Client: What surface of the target does this antibody Fv cover? The target is a helix-turn-helix transcriptional regulator from Staphylococcus.

Target sequence: MDILINLRKRHELTLKQLKDELNKISDLSFDEKRLWQFEKGEKNPTEIEAEVLGHYFNLPYEEFIYFN

Starting design: VH: QVQLVESGGGVVRPGRSLRLSCAASGFTFSNYNMNWVRQAPGKGLEWVAYITYDGSSQYYRDSVKGRFTISRDDSKNTLYLQMNSLRTEDTAVYYCAREGGDQSGPPQPYGGFDVWGLGTTVTVSS VL: DIVMTQSPLSLSVTPGEPASISCRSSQSLNKVLKFAPLDWYLQKPGHSPQLLIYLASKRASGVPDRFSGSGSGTEYTLKISRVEAEDVGVYYCMQGLRIPYTFGQGTKLEIK

Consultant: It covers a stretch from E47 to E63, acidic at both ends with N58, L59 and P60 in a loop between, plus patches at R10–H11 and K24–L28. Binder residues always carry VH or VL here, and unmarked ones are the target's. Numbering is sequential along each chain. All structures and binding outcomes are computer predictions, not measurements.

Client: What happens with VH Y50→S + VL R98→M?

Consultant: VH Y50 hydrogen-bonds to the N58 backbone, while VL R98 forms salt bridges with E47 and E51 and rests against Y61. The pair is predicted to impair binding. The mutant cannot be placed reliably on the target, so its contacts are unknown. Losing those polar interactions could explain the drop, but neither substitution can be singled out.

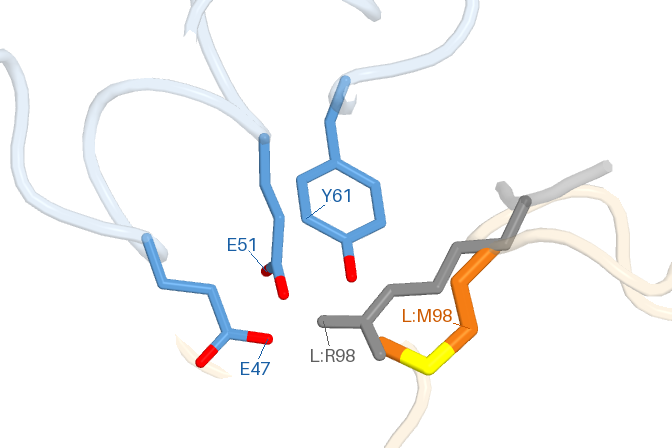
VL R98→M beside E47, E51 and Y61, with the old side chain gray, the new one orange and target residues blue. Here and below, any dashes link polar atoms that lie close in one sampled model; only those that persist from model to model count as bonds in the text.

Client: And VH Q103→N + VL L33→W?

Consultant: VH Q103 lies against N58, and VL L33 against V52 and H55. Computed binding hardly moves. The asparagine hydrogen-bonds to N58 and, through its backbone, to R10, but the tryptophan finds no lasting contact. Gains and losses may cancel.

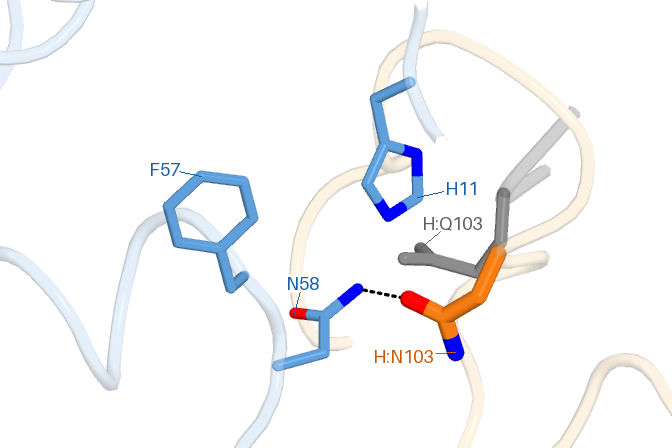
VH Q103→N with the target's H11, F57 and N58.

Client: What about VH G105→Q + VL K34→L?

Consultant: The VH G105 backbone bonds to H11. VL K34 lies along K24, I25 and S26, bonding to the backbones of the first two. This mutant is expected to bind about as well as the start. The glutamine touches H11 and bonds to the R10 backbone, while the leucine keeps I25 and S26 but loses K24, possibly an even trade.

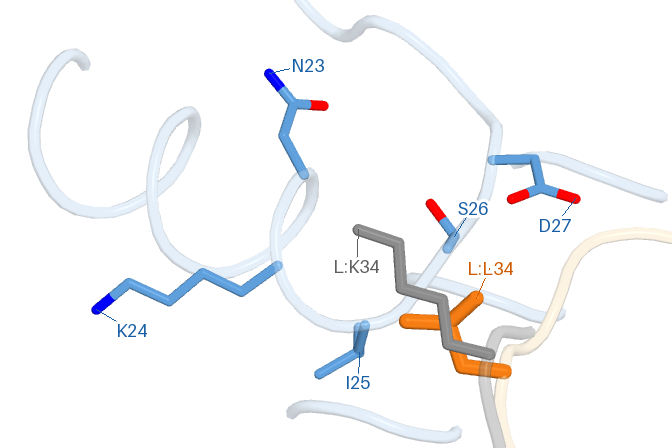
VL K34→L alongside target residues N23 to D27.

Client: How does VH N33→Q fare?

Consultant: VH N33, in CDR-H1, only grazes N58. Predicted binding is essentially unchanged. The longer amide reaches the N58 backbone with a hydrogen bond, which perhaps only repays the cost of ordering a flexible side chain.

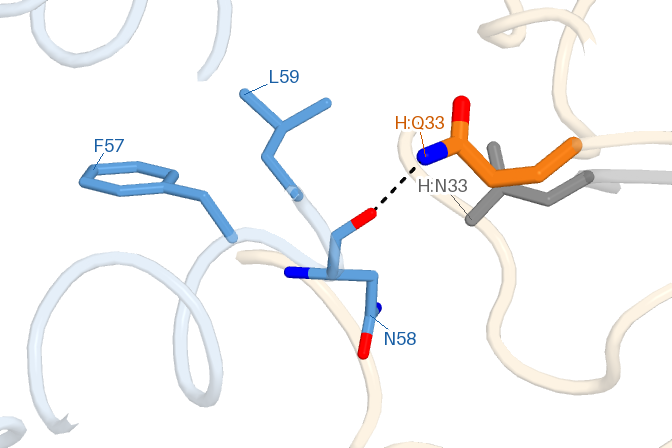
VH N33→Q near the target's F57, N58 and L59.

Client: What does VL L55→Y + VL R98→L do?

Consultant: VL L55, in CDR-L2, brushes H55, and VL R98 pairs with E47 and E51. Computed binding goes down sharply, and no dependable bound structure emerges. Leucine cannot form salt bridges and tyrosine might crowd H55, but their effects cannot be separated.

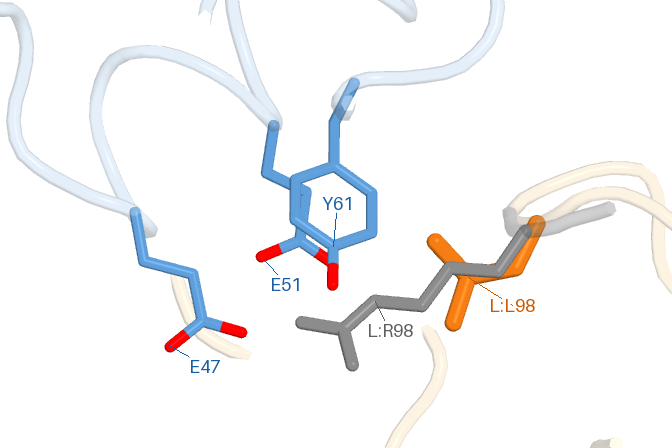
VL R98→L with the target's E47, E51 and Y61.

Client: And VH Q103→F?

Consultant: That CDR-H3 glutamine rests against N58. The substitution is predicted to boost binding, and this mutant replaces the start as the running best. Phenylalanine covers both N58 and L59, and its backbone bonds to R10. VH E99 and VH G100 also gain hydrogen bonds to N58. The ring probably helps by burying nonpolar L59 and settling the surrounding loop.

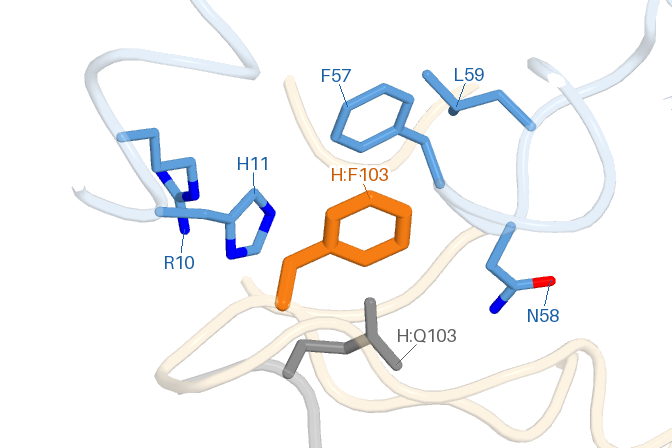
VH Q103→F among the target's R10, H11, F57, N58 and L59.

Client: What comes of VH Y110→R?

Consultant: VH Y110, also in CDR-H3, skims H55 and N58. The mutant is more likely to bind, by the model, so the arginine is carried forward. It makes only glancing contact with N58, and VH E99 loses its bond there. The contacts do not explain this gain.

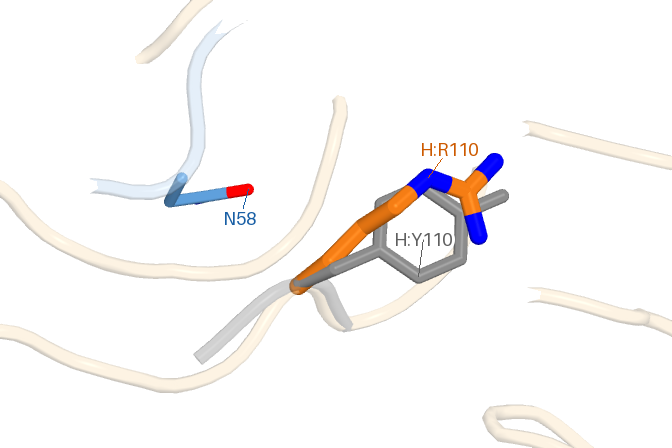
VH Y110→R beside the target's N58.

Client: How about VH F29→L + VH G105→K?

Consultant: VH F29 has no persistent target contact, and VH G105 has its backbone bond to H11. Computed binding goes up, and both substitutions join the running best. The leucine stays off the target, the lysine just brushes H11, and VL R98 gains packing against E51. The benefit may be indirect, and it cannot be assigned to either substitution.

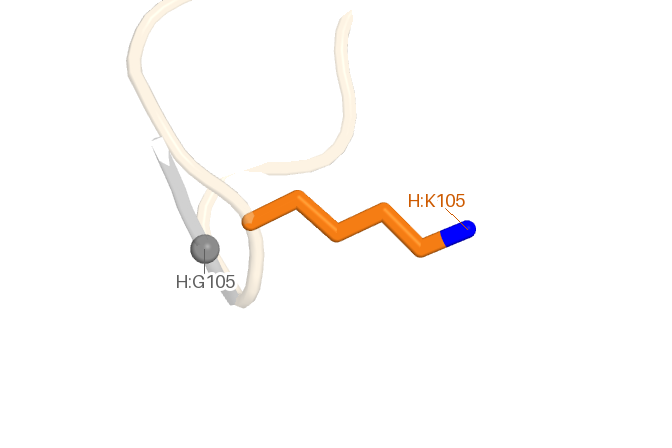
VH G105→K, with no target residue close enough to be drawn.

Client: What about VL P37→K + VL R98→E?

Consultant: VL P37 makes no regular contact here, while VL R98 bridges to E47 and E51 and hydrogen-bonds to Y61. Predicted binding stays about level, and the pair is not kept. The glutamate still touches Y61 but sits near two like charges. The lysine reaches H55, and VH F103 and VH P107 gain contact with F57. These additions may offset the repulsion, so the salt bridges appear dispensable in at least this setting.

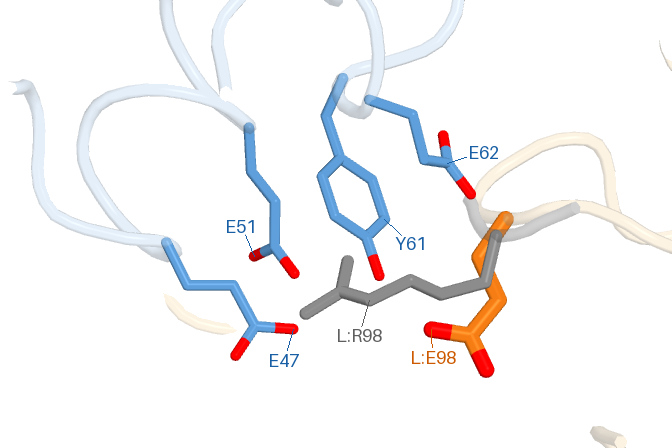
VL R98→E with the target's E47, E51, Y61 and E62.

Client: And VH Y59→H?

Consultant: VH Y59, in CDR-H2, lies across P60, E62 and E63 and hydrogen-bonds to E63. The mutant is expected to be a weaker binder. Histidine keeps the hydrogen bond but loses the packing, suggesting that the larger ring's coverage matters.

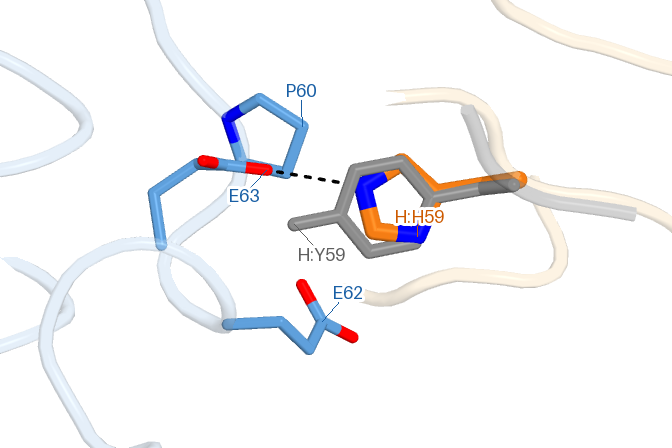
VH Y59→H beside the target's P60, E62 and E63.

Client: What happens with VL V32→I + VL R98→F?

Consultant: VL V32 pairs backbones with D27 and touches L28 and I48, and VL R98 engages E47, E51 and Y61. Together the substitutions are predicted to diminish binding. Isoleucine preserves the valine's contacts. Phenylalanine lies against E51 and Y61 without salt bridges, while VL L97 loses E51 and VL I99 loses E62. A loosened CDR-L3 is a plausible cause, though neither substitution appears alone.

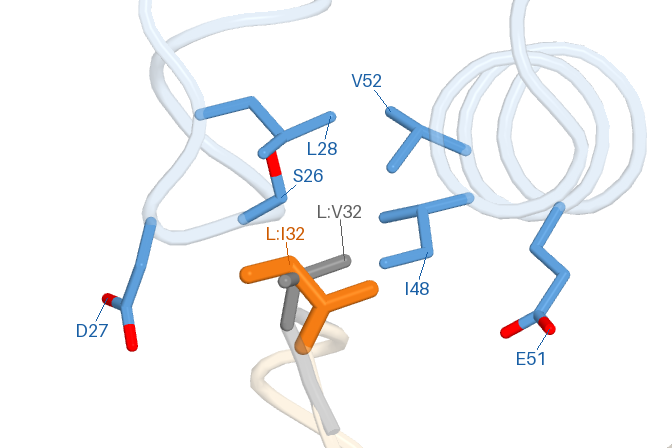
VL V32→I amid target residues including D27, L28 and I48.

Client: How does VH F103→N compare?

Consultant: The phenylalanine covers N58 and L59. With asparagine, computed binding goes down. The backbone bond to R10 survives but the packing disappears, supporting the idea that the ring itself contributes.

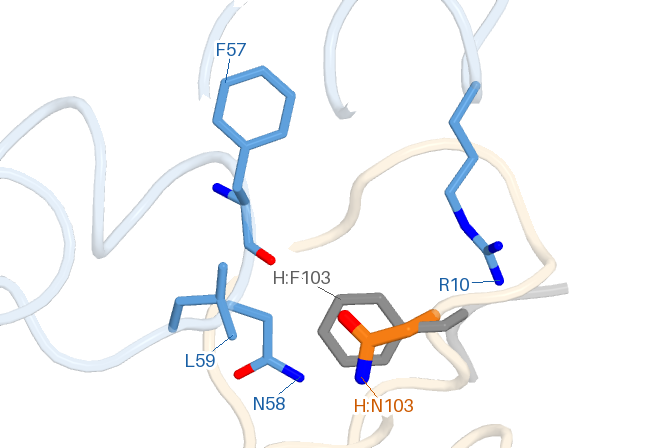
VH F103→N with the target's R10, F57, N58 and L59.

Client: And VH Y59→N?

Consultant: The tyrosine spans P60, E62 and E63. This mutant is far less likely to bind, by the model. Asparagine holds no stable contact, although VH Y50 picks up a bond to E63. The series suggests that reach matters: histidine loses the packing, and the smaller asparagine loses the hydrogen bond too.

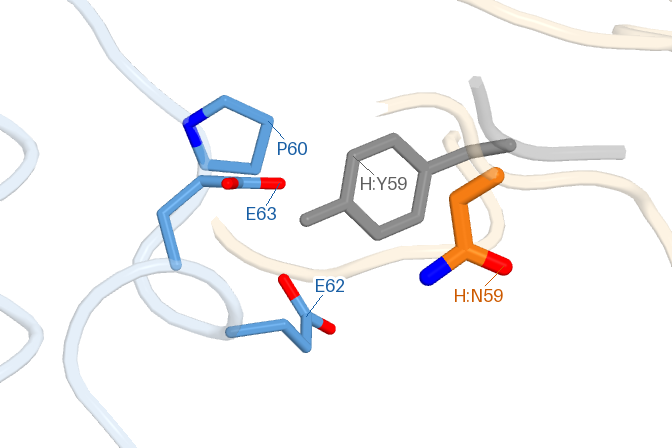
VH Y59→N near the target's P60, E62 and E63.

Client: What does VL L97→F do?

Consultant: VL L97, in CDR-L3, sits against E51. Expected binding is much the same. Phenylalanine touches that same residue, and VL R98 loses its packing against E47. The extra bulk seems to find nothing useful on this charged patch.

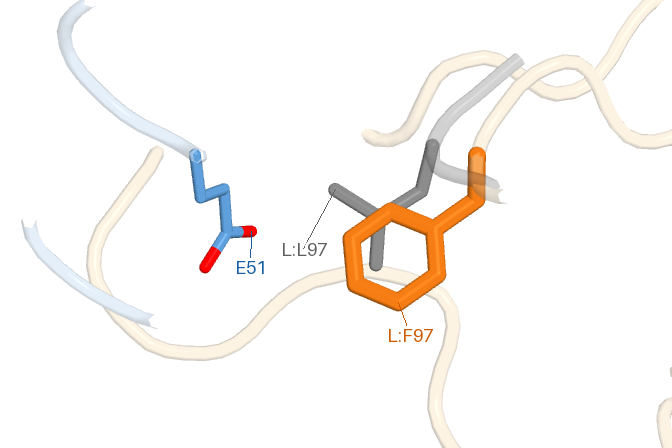
VL L97→F beside the target's E51.

Client: What about VH G100→H + VL K34→L?

Consultant: The VH G100 backbone bonds to N58. VL K34 lies along K24 to S26 and, in the running best, forms a salt bridge with D27. The pair is predicted to impair binding. Histidine keeps the backbone bond, but leucine retains only I25. The same leucine appears in an earlier neutral pair, so either its cost is masked there or replacing the flexible glycine hurts here.

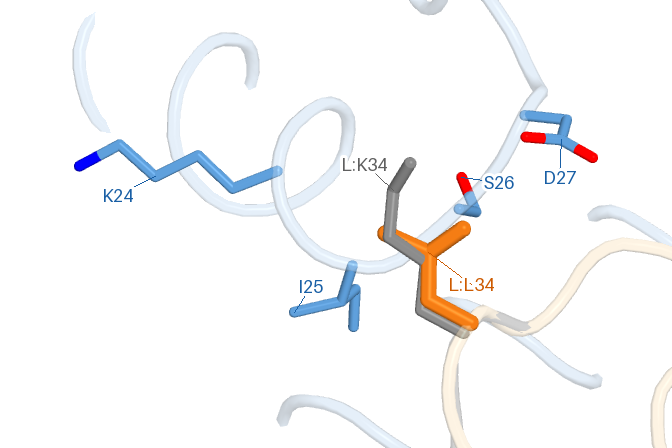
VL K34→L with the target's K24, I25, S26 and D27.

Client: How does VH R110→Q fare?

Consultant: The arginine only skirts H55 and N58. Glutamine is predicted to improve binding, and this mutant becomes the running best. It fits against N58 and bonds to it through its backbone. The VH Q108 backbone also bonds to N58 as VH G100 lets go, and VH F103 and VH P107 gain contact with F57. A smaller, neutral side chain may let CDR-H3 sit closer than tyrosine or arginine does.

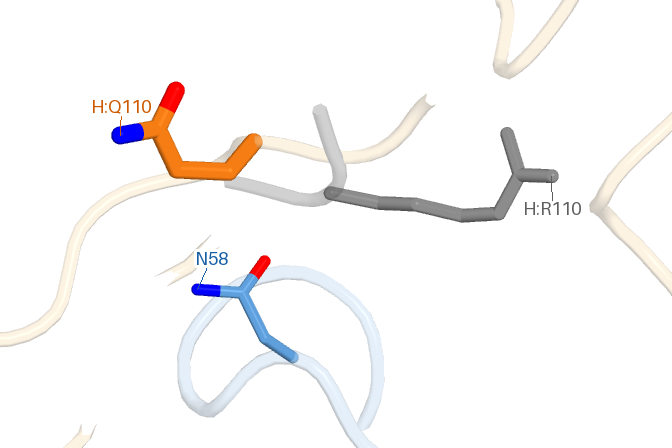
VH R110→Q beside the target's N58.

Client: And VH S56→T?

Consultant: VH S56, in CDR-H2, has marginal contact with E63. Computed binding shows no real change, so serine stays. Threonine makes no sustained contact, as might be expected at the rim of an interface.

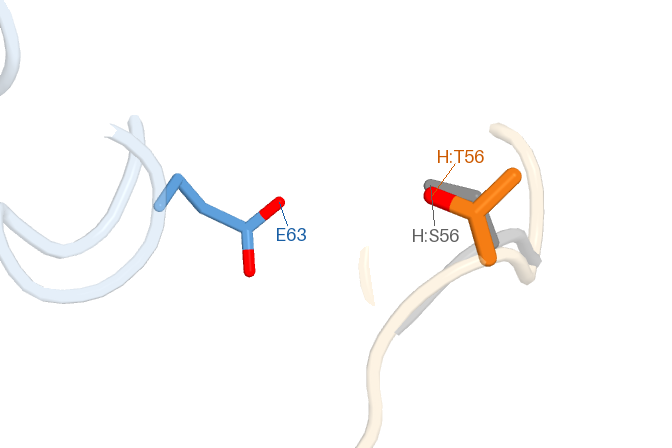
VH S56→T near the target's E63.

Client: What comes of VL P37→K + VL L97→F?

Consultant: VL P37 now touches H55, and VL L97 touches E51. The mutant is about as likely to bind as the running best, by the model, and is not kept. Both new side chains retain those partners. VL K31 gains a salt bridge to E51 while VL R98 loses packing against E47, which may simply redistribute the contacts.

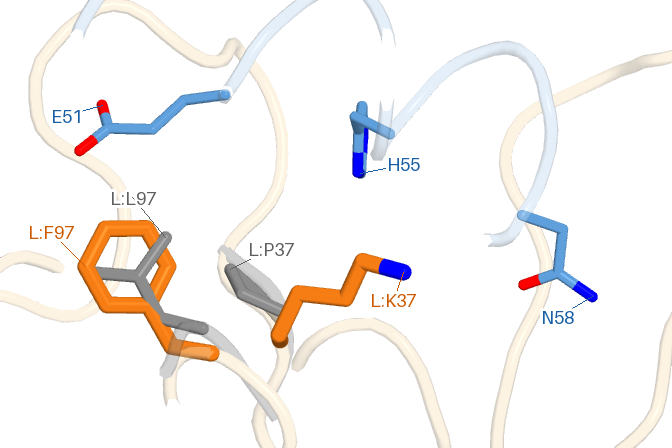
VL P37→K + VL L97→F with the target's E51, H55 and N58.

Client: Which design is best overall?

Consultant: The one carrying VH F29→L + VH Q103→F + VH G105→K + VH Y110→Q, with VL unchanged. It is expected to be a much stronger binder than the start, and its interface is modelled with confidence.

Final design: VH: QVQLVESGGGVVRPGRSLRLSCAASGFTLSNYNMNWVRQAPGKGLEWVAYITYDGSSQYYRDSVKGRFTISRDDSKNTLYLQMNSLRTEDTAVYYCAREGGDFSKPPQPQGGFDVWGLGTTVTVSS VL: DIVMTQSPLSLSVTPGEPASISCRSSQSLNKVLKFAPLDWYLQKPGHSPQLLIYLASKRASGVPDRFSGSGSGTEYTLKISRVEAEDVGVYYCMQGLRIPYTFGQGTKLEIK

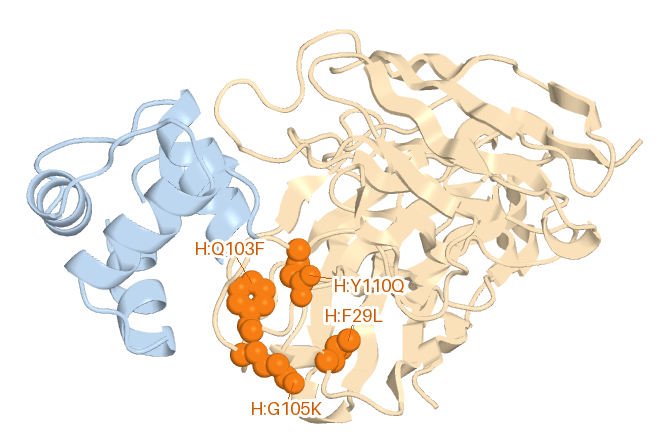
The whole final complex, with the target pale blue, the binder pale orange and side chains that differ from the start as orange spheres.

Client: So what does this target want from a binder?

Consultant: The predictions favor close coverage of F57 through E63. The clearest evidence comes from single substitutions: phenylalanine at VH 103 over N58 and L59, tyrosine at VH 59 across P60, E62 and E63, and glutamine at VH 110, where the CDR-H3 backbone hydrogen-bonds to N58.

On the VL side, the favored design pairs the backbones of VL V32 and VL K34 with D27 and I25, and sets the aliphatic VL L33 against V52 and H55. Arginine at VL 98, facing E47 and E51, is the safest choice. Every mutant with a hydrophobic residue there has lower computed binding, though each carries a second substitution, and a pair containing glutamate breaks even.

The predictions argue against shrinking the aromatic side chains at VH 59 and VH 103 to smaller polar ones. They also show little return from added bulk at VH 56 or VL 97, or from a lone extra hydrogen bond at VH 33.